# Reading the interface of a minibinder for UPF0260 protein DCX19_00220

Our target is the bacterial UPF0260 protein DCX19_00220: MGANEPFWKTKKLSEMTAAEWESLCDGCGKCCLEKVVFEDDGTLAFTNIACKLLDRTTCRCRHYEHRERYVPECKRITPEMLKYYYWLPKTCAYRLLNEGKPLPSWHPLVTGSPMSVRLANMSASGRCVPPKPEEEFQDYIVEWDDL

We start from this 75-residue minibinder: QRPYRPFRELGHTPDSRLEWMIEMLAKHLERYEAIEDPEEKRAVLERMRRFLRVNLKVYRRLLRAEEEEEEEEGQ

Co-folded model of the target and the binder:
């Protein structure tokens, strides 16, 4: 009855295989942008400063399997903890599905192409800068519509 | 320049977030008390209100996550 439905429409997040779970990442790289929290009003803002491990062209992590070794504060996205990851960009497939929303029309699983994220301008590729000193972070705050 | 913390340096446990909130509110209160201009005082108060609202939501999320982990371990 739903055998031809894609897995992300029929399975709970906790029911997905590891391969299915990893395929949900659109490769946008936006969760790897540095963020700040303002001390006066507590609001979170994204910068366009990339994590030192992010390849700014491909938006892939250079040391994905051992990323905690290089960036101890990096958090793995799991089904159990996802609802507590309030910093995820609003276009993140993990966030969207956890909120009961569909995948965007440009998502690679929908289009069949890994390039569709960049072509839709929904990727950090070409939009981010290399690592900067923390005292300069405020100068790099961005207000992209897709964060 | 607005004072800020890099997000990755903030604590991600209920206690560490609460400690940061307490520290910031104490600083905001000192600033509020030092301001003479009523419009500036009102602006600081409004920012303090937003700071609390935003960070209480984060704190509650962190608290629920910790409680769910404890329940899973206790079963």
């Amino acid at each position: 009855m739903g055998a031809n439905e894609p897995f992300w429409k029929t399975k709970k997040l906790s029911e997905m295989t590891a391969a299915e779970w990893e395929s949900l990442c659109d490769g946008c790289g936006k969760c790897c942008l540095e963020k700040v929290v303002f001390e006066d009003d507590g609001t979170l803002a994204f910068t366009n400063i990339a994590c030192k491990l992010l390849d700014r062209t491909t938006c892939r992590c250079r040391h994905y399997e051992h990323r905690e070794r290089y960036v101890p504060e990096c958090k793995r996205i799991t089904p159990e903890m996802l609802k507590y990851y309030y910093w995820l960009p609003k276009t993140c497939a993990y966030r969207l599905l956890n909120e009961g929303k569909p995948l965007p029309s440009w998502h690679p699983l929908v289009t069949g192409s890994p390039m569709s994220v960049r072509l839709a301008n929904m990727s950090a590729s070409g939009r981010c800068v290399p690592p900067k000193p923390e005292e300069e972070f405020q100068d790099y705050i961005v207000e992209w519509d897709d964060l | 320049q607005r004072p800020y913390r890099p997000f990755r340096e903030l604590g991600h446990t209920p206690d560490s977030r609460l400690e940061w909130m307490i520290e910031m509110l104490a600083k905001h209160l000192e600033r509020y008390e030092a301001i003479e201009d009523p419009e500036e005082k009102r602006a600081v108060l409004e920012r303090m209100r937003r700071f609390l609202r935003v960070n209480l939501k984060v704190y509650r999320r962190l608290l629920r996550a910790e409680e769910e982990e404890e329940e899973e371990e206790g079963q």

Every structure and outcome here is an in silico prediction, with binding judged from a modelled interface and nothing measured.

Let's look at the site. A target strand, K35 to F38, leads into an acidic turn of E39, D40 and D41, followed by G42, T43 and L44. It is flanked by a helical stretch, E134 to Q138, and an aromatic patch of Y84, Y86 and W87. The binder pairs its N-terminal segment with that strand and sets two helices against the turn, the second reaching the aromatic patch. Each variant is built from the current lead, the best design so far.

## The strand and its neighbours

We begin with P6L and F7L. Of the two, the starting design and this variant, the better predicted binder is the variant. Binder L6 lies against target E134 and F137, as the proline did. Binder L7 keeps the backbone hydrogen bond to target K35 and the packing against K35, L44, Y86 and W87, but loses V37.

Elsewhere, binder L62 meets target Y84, and binder R2 leaves target F38, D40 and D41 for a salt bridge with E134. Leucine may suit a strand better than proline does, though we cannot credit either edit alone. Both go forward in the current lead.

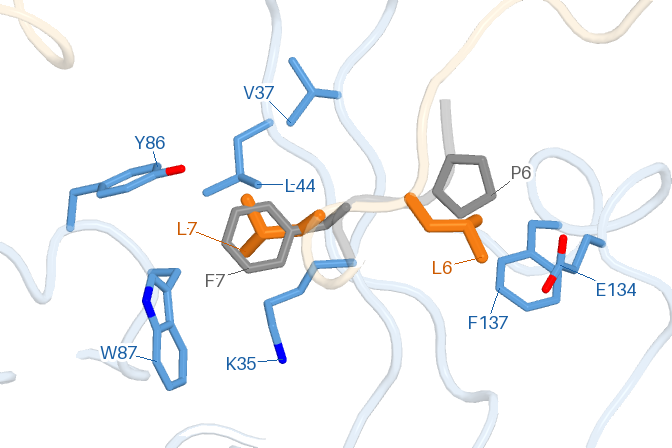
Binder edits P6L and F7L, with old side chains gray, new ones orange, and target K35, V37, L44, Y86, W87, E134 and F137 blue. Only one of the repeated predictions is pictured each time, with dashes for its possible hydrogen bonds; the text goes by what most predictions agree on, which may be fewer bonds.

For the R8M and H12R variant, the interface is predicted to bind far worse. In the current lead, binder R8 forms salt bridges with target E34, E73 and E134, while binder H12 rests against target K75 and Y84. The variant cannot be placed reliably. Plausibly, methionine leaves an acidic cluster without a partner, while the new arginine brings positive charge near a lysine.

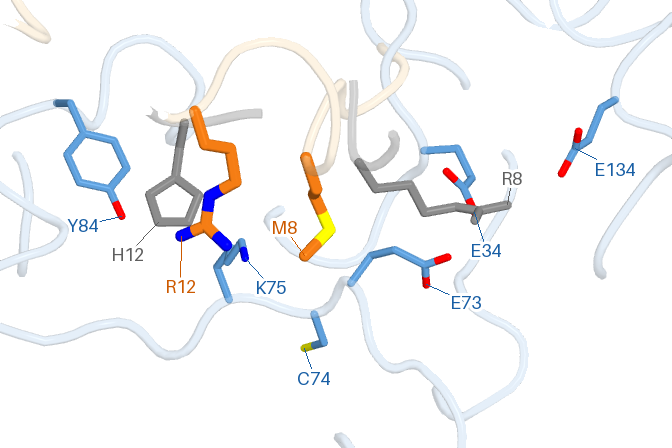
R8M and H12R, laid onto the current lead's pose, with target E34, E73, K75, Y84 and E134.

## The helices and the strand together

Engineered into the current lead, R47Y and L62M greatly loosen predicted binding. Binder R47 has a salt bridge with target D40, whereas tyrosine finds no lasting partner, and the binder shifts. Binder M62 keeps target Y84 and adds Y86. That extra packing may be too little to offset the changes at the turn.

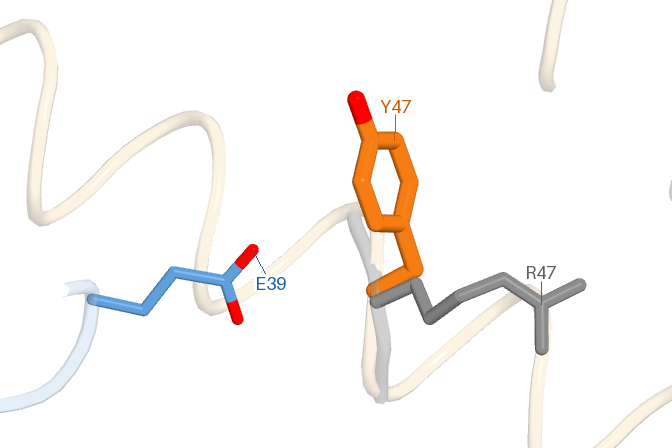
R47Y near target E39, with the old binder laid onto the new pose.

Now take L6Y with H28Y. Between this variant and the current lead, the prediction favors the lead by a wide margin. Binder Y6 retains its packing and adds a hydrogen bond to target E134. Binder Y28 still bonds to the backbone of target E39, and trades packing on D40 for a bond to its backbone.

Nearby, however, binder Y4 loses its bond to the target E135 backbone, and binder R8 stops packing against target E34. The larger rings may disturb their neighbours, so new hydrogen bonds need not mean a better interface.

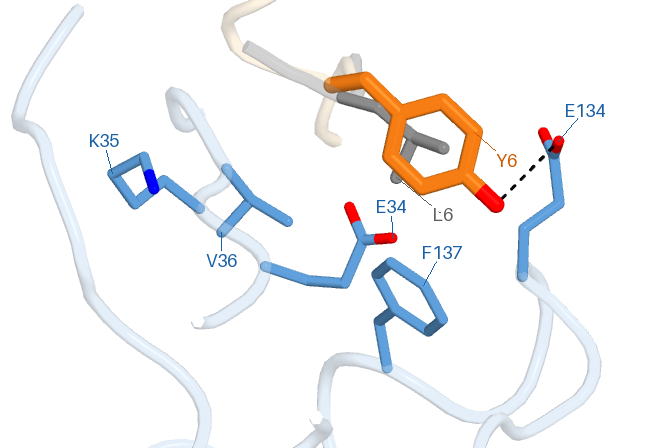
L6Y among target E34, K35, V36, E134 and F137.

With R17E and E69Q, the modelled interface binds much worse. Binder R17 donates a hydrogen bond to target Y86, and binder E69 sits near the like charge of target E80. Glutamine should ease that repulsion, which casts suspicion on the charge reversal at 17, but the variant has no dependable structure in which to check.

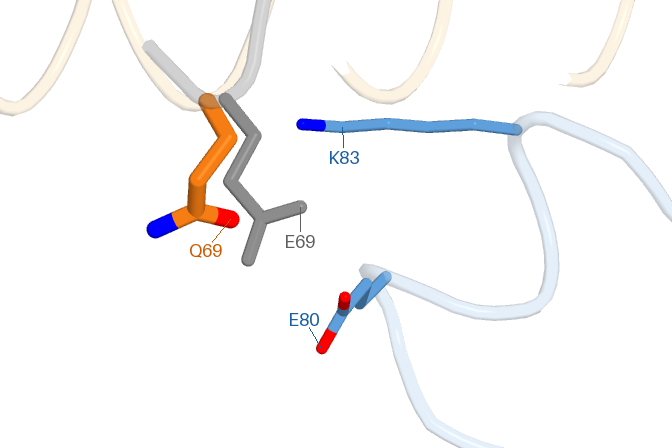
E69Q, overlaid on the current lead's pose, beside target E80 and K83.

Introducing E9I and E69P sharply weakens computed binding. Binder position 9 exchanges a like-charge approach to target E134 for packing on target E73, and binder P69 loses touch with target E80. Two apparent repulsions are gone, yet the binder shifts and its L7 loses target L44 and Y86. Proline may also unsettle the helix end.

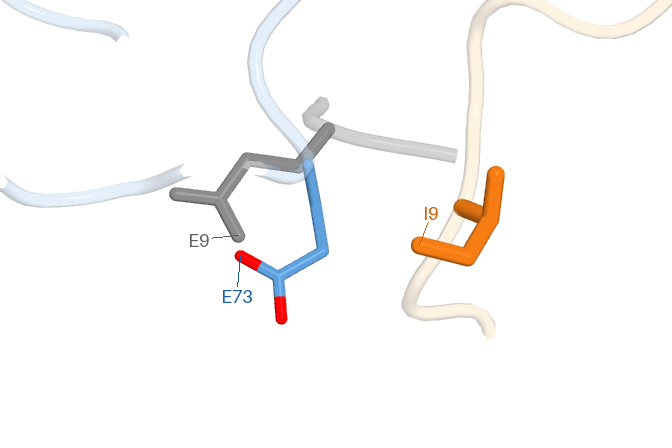
E9I and target E73, with the old binder superimposed on the new pose.

## Around the acidic turn and the aromatic patch

Next come L10A and F51K. Of the two designs, the current lead is by far the better predicted binder. Binder L10 covers target V37, and alanine gives up that contact. Binder F51 spreads across target E39 through G42, whereas lysine makes only a salt bridge to E39. The binder moves, and its L7 and R17 lose target Y86. An opposite charge seems a poor exchange for this much packing.

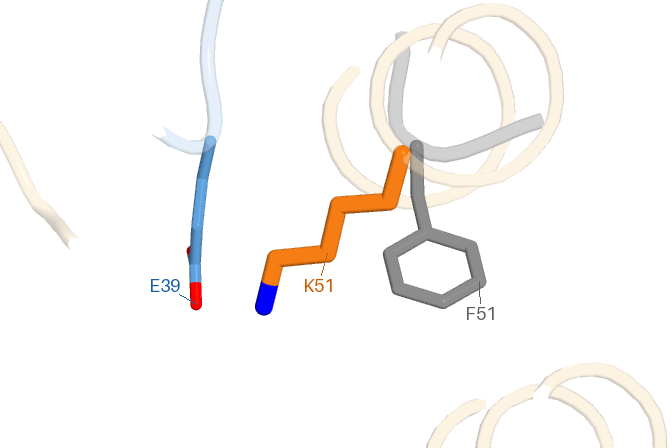
F51K and target E39, with the old binder laid onto the new pose.

For R17Q with M48V, we expect the interface to bind far worse. Binder Q17 lacks the arginine's hydrogen bond to target Y86, and binder V48 loses the methionine's glancing contact with target D40. The pose shifts, and binder R50 comes away from target D41. Valine's low helix preference could contribute, as could the missing bond.

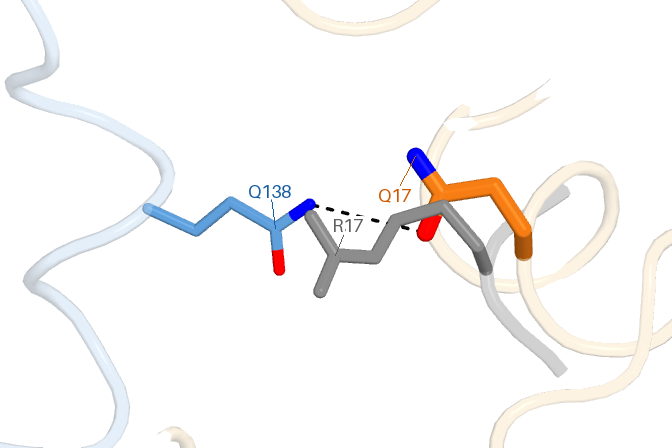
R17Q and target Q138, with the old binder overlaid on the new pose.

Built into the current lead, R50Q and F51Y loosen predicted binding severely. Binder R50 leans on target D41, beside the stretch that binder F51 covers. The variant's placement is too uncertain to give us new contacts. Removing a positive charge by the acidic turn may hurt, or the added hydroxyl may not fit.

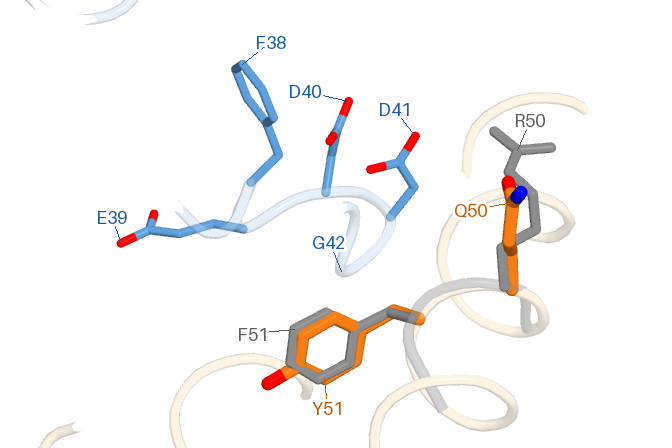
R50Q and F51Y, laid onto the current lead's pose, with target F38 through G42.

What about R47K and F51W? The better predicted binder is the current lead, and the gap is large. Binder K47 keeps the charge but loses the salt bridge to target D40. Binder W51 bonds to the target E39 backbone and packs against D40 and D41, but no longer against E39 or G42. Binder L7 also loses target Y86. Side-chain shape appears to matter here, even within a chemical class.

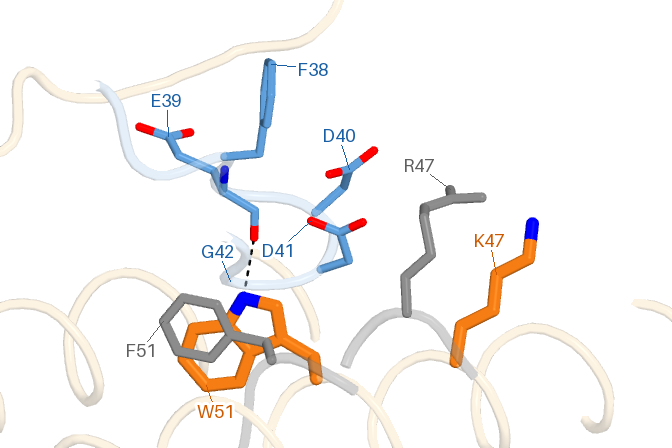
R47K and F51W against target F38, E39, D40, D41 and G42.

For the P3W and L7I variant, the computed interface binds far more weakly. In the current lead, binder P3 and L7 make backbone hydrogen bonds to target E39 and K35 respectively, and the leucine reaches the aromatic patch. No trustworthy arrangement emerges for the variant. A bulky tryptophan, or isoleucine's branching next to the backbone, might disrupt the pairing.

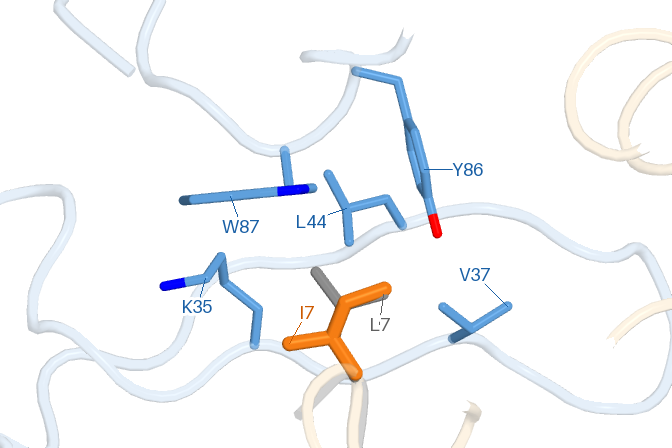
L7I with target K35, V37, L44, Y86 and W87.

Putting R47H and F51R into the current lead greatly reduces predicted affinity. Binder H47 only brushes target E39, with no bridge to D40, and binder R51 replaces the ring's broad packing with a salt bridge to target E39. Binder L7 regains target V37, but both it and binder R17 lose target Y86. As with lysine, charge at 51 does not appear to make up for what is lost.

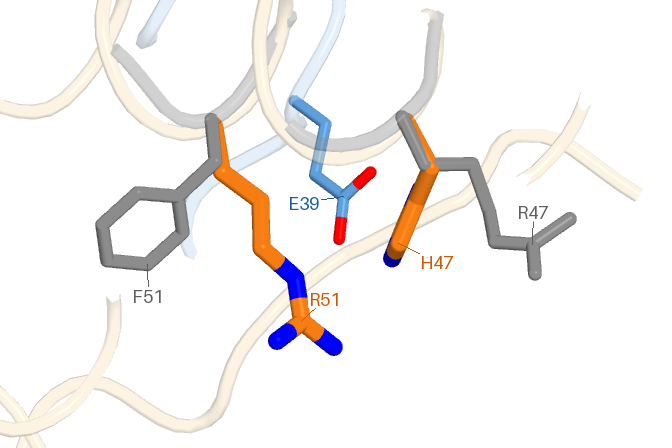
R47H and F51R near target E39, with the old binder laid onto the new pose.

## Along the target's strands

Consider L7R with K27Y. Of the pair, the current lead is predicted to bind much better than the variant. Binder R7 gives up the backbone bond to target K35 and the packing around L44, Y86 and W87, touching target E73 in a different pose. Binder position 27 has no persistent contact before or after. A likely cause is the cost of putting a charge into a largely nonpolar patch.

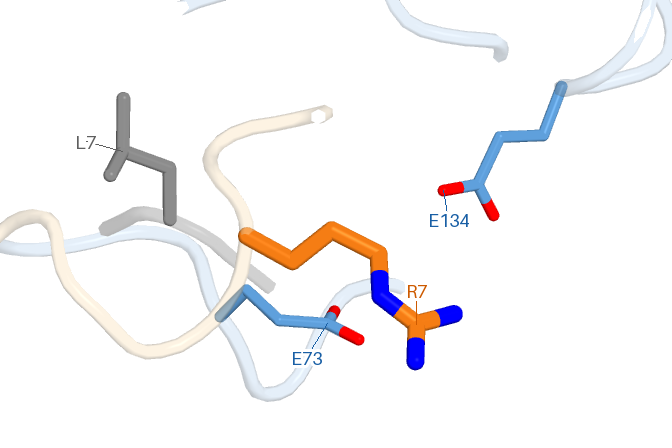
L7R with target E73 and E134, the old binder superimposed on the new pose.

With L10Y and K27N, the interface is expected to bind far worse. Binder L10 sits on target V37, while binder K27 has no steady partner. The variant settles into no convincing pose, so contacts cannot tell us why, although tyrosine may be too large for the leucine's place.

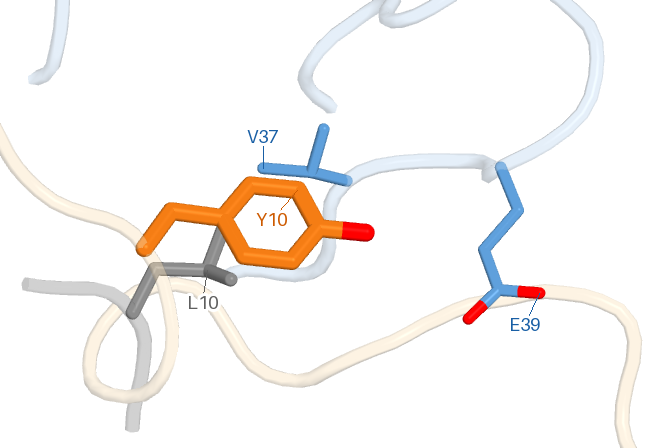
L10Y beside target V37 and E39.

Added to the current lead, R5L and R17F drastically loosen modelled binding. Binder R5 pairs with the backbone of target V37 and forms a salt bridge with E39, and binder R17 bonds to target Y86. Where the variant sits is unclear, but neither new side chain can make those polar interactions, which may explain the loss.

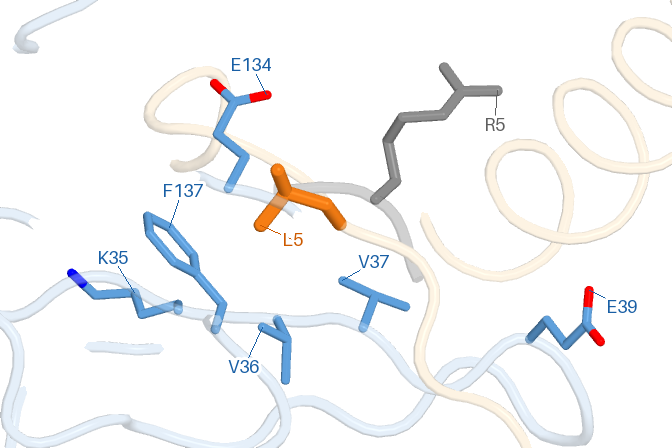
R5L with target K35, V36, V37, E39, E134 and F137.

Now take P3E with V54R. Of the two, the current lead and this variant, the better predicted binder is the variant. Binder V54 touches only target G42. Arginine keeps that contact and adds a salt bridge to target D41, plus hydrogen bonds to the D41 backbone and T43. Binder E3 preserves the backbone bond to target E39 and moves its packing from target Q138 to E39, despite their like charges.

Binder R2 returns from target E134 to F38, D40 and D41, while binder R47 loses its salt bridge and binder R50 its packing. The new arginine is a tempting explanation, but the edits are not tested apart. Both are carried forward.

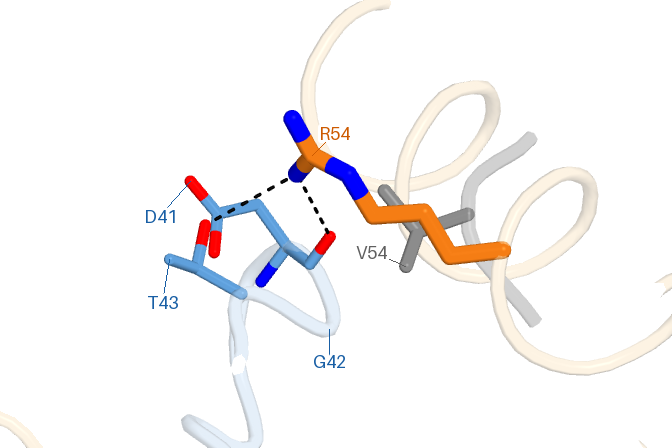
V54R with target D41, G42 and T43.

## The interface as a whole

The best design carries P3E, P6L, F7L and V54R, and is predicted to bind far better than the start.

Here is its sequence: QREYRLLRELGHTPDSRLEWMIEMLAKHLERYEAIEDPEEKRAVLERMRRFLRRNLKVYRRLLRAEEEEEEEEGQ

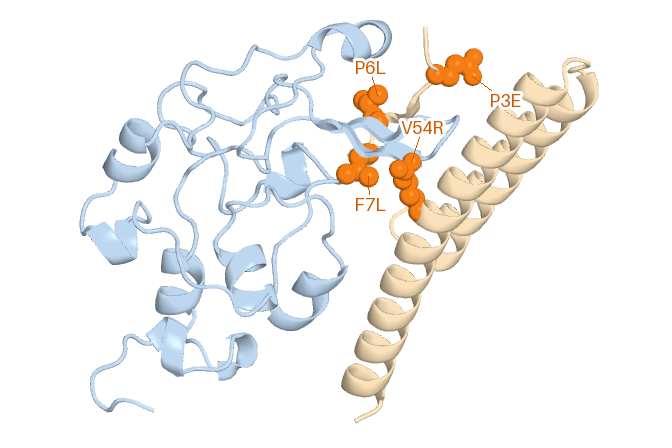
The whole final complex, with the target pale blue, the binder pale orange, and side chains that differ from the start as orange spheres.

So what does this target want? Because the edits come in pairs, our reading of any one position is an inference. The predictions favor an extended binder segment whose positions 3, 5 and 7 pair with the backbone of target E39, V37 and K35. They favor leucines at binder 6, 7 and 10, against target F137, the L44 and W87 patch, and V37 respectively. Binder Y4, never edited, packs between the target's strand and its E134 to Q138 helix.

For the target's acids, the predictions favor arginines at binder 2, 5, 8 and 54, with phenylalanine at 51 lying across the turn. They also favor keeping binder R17 and R47, although the best design shows neither the former's hydrogen bond nor the latter's salt bridge. Further along, binder helix residues 58 to 69 cover target M81, Y84 and Y86.

On the binder, the predictions discourage charge or beta branching at 7, tyrosine at 6, alanine or tyrosine at 10, and charged or larger aromatic residues at 51. Overall, they favor adding polar contacts at the acidic turn while keeping the strand pairing and the packing around it.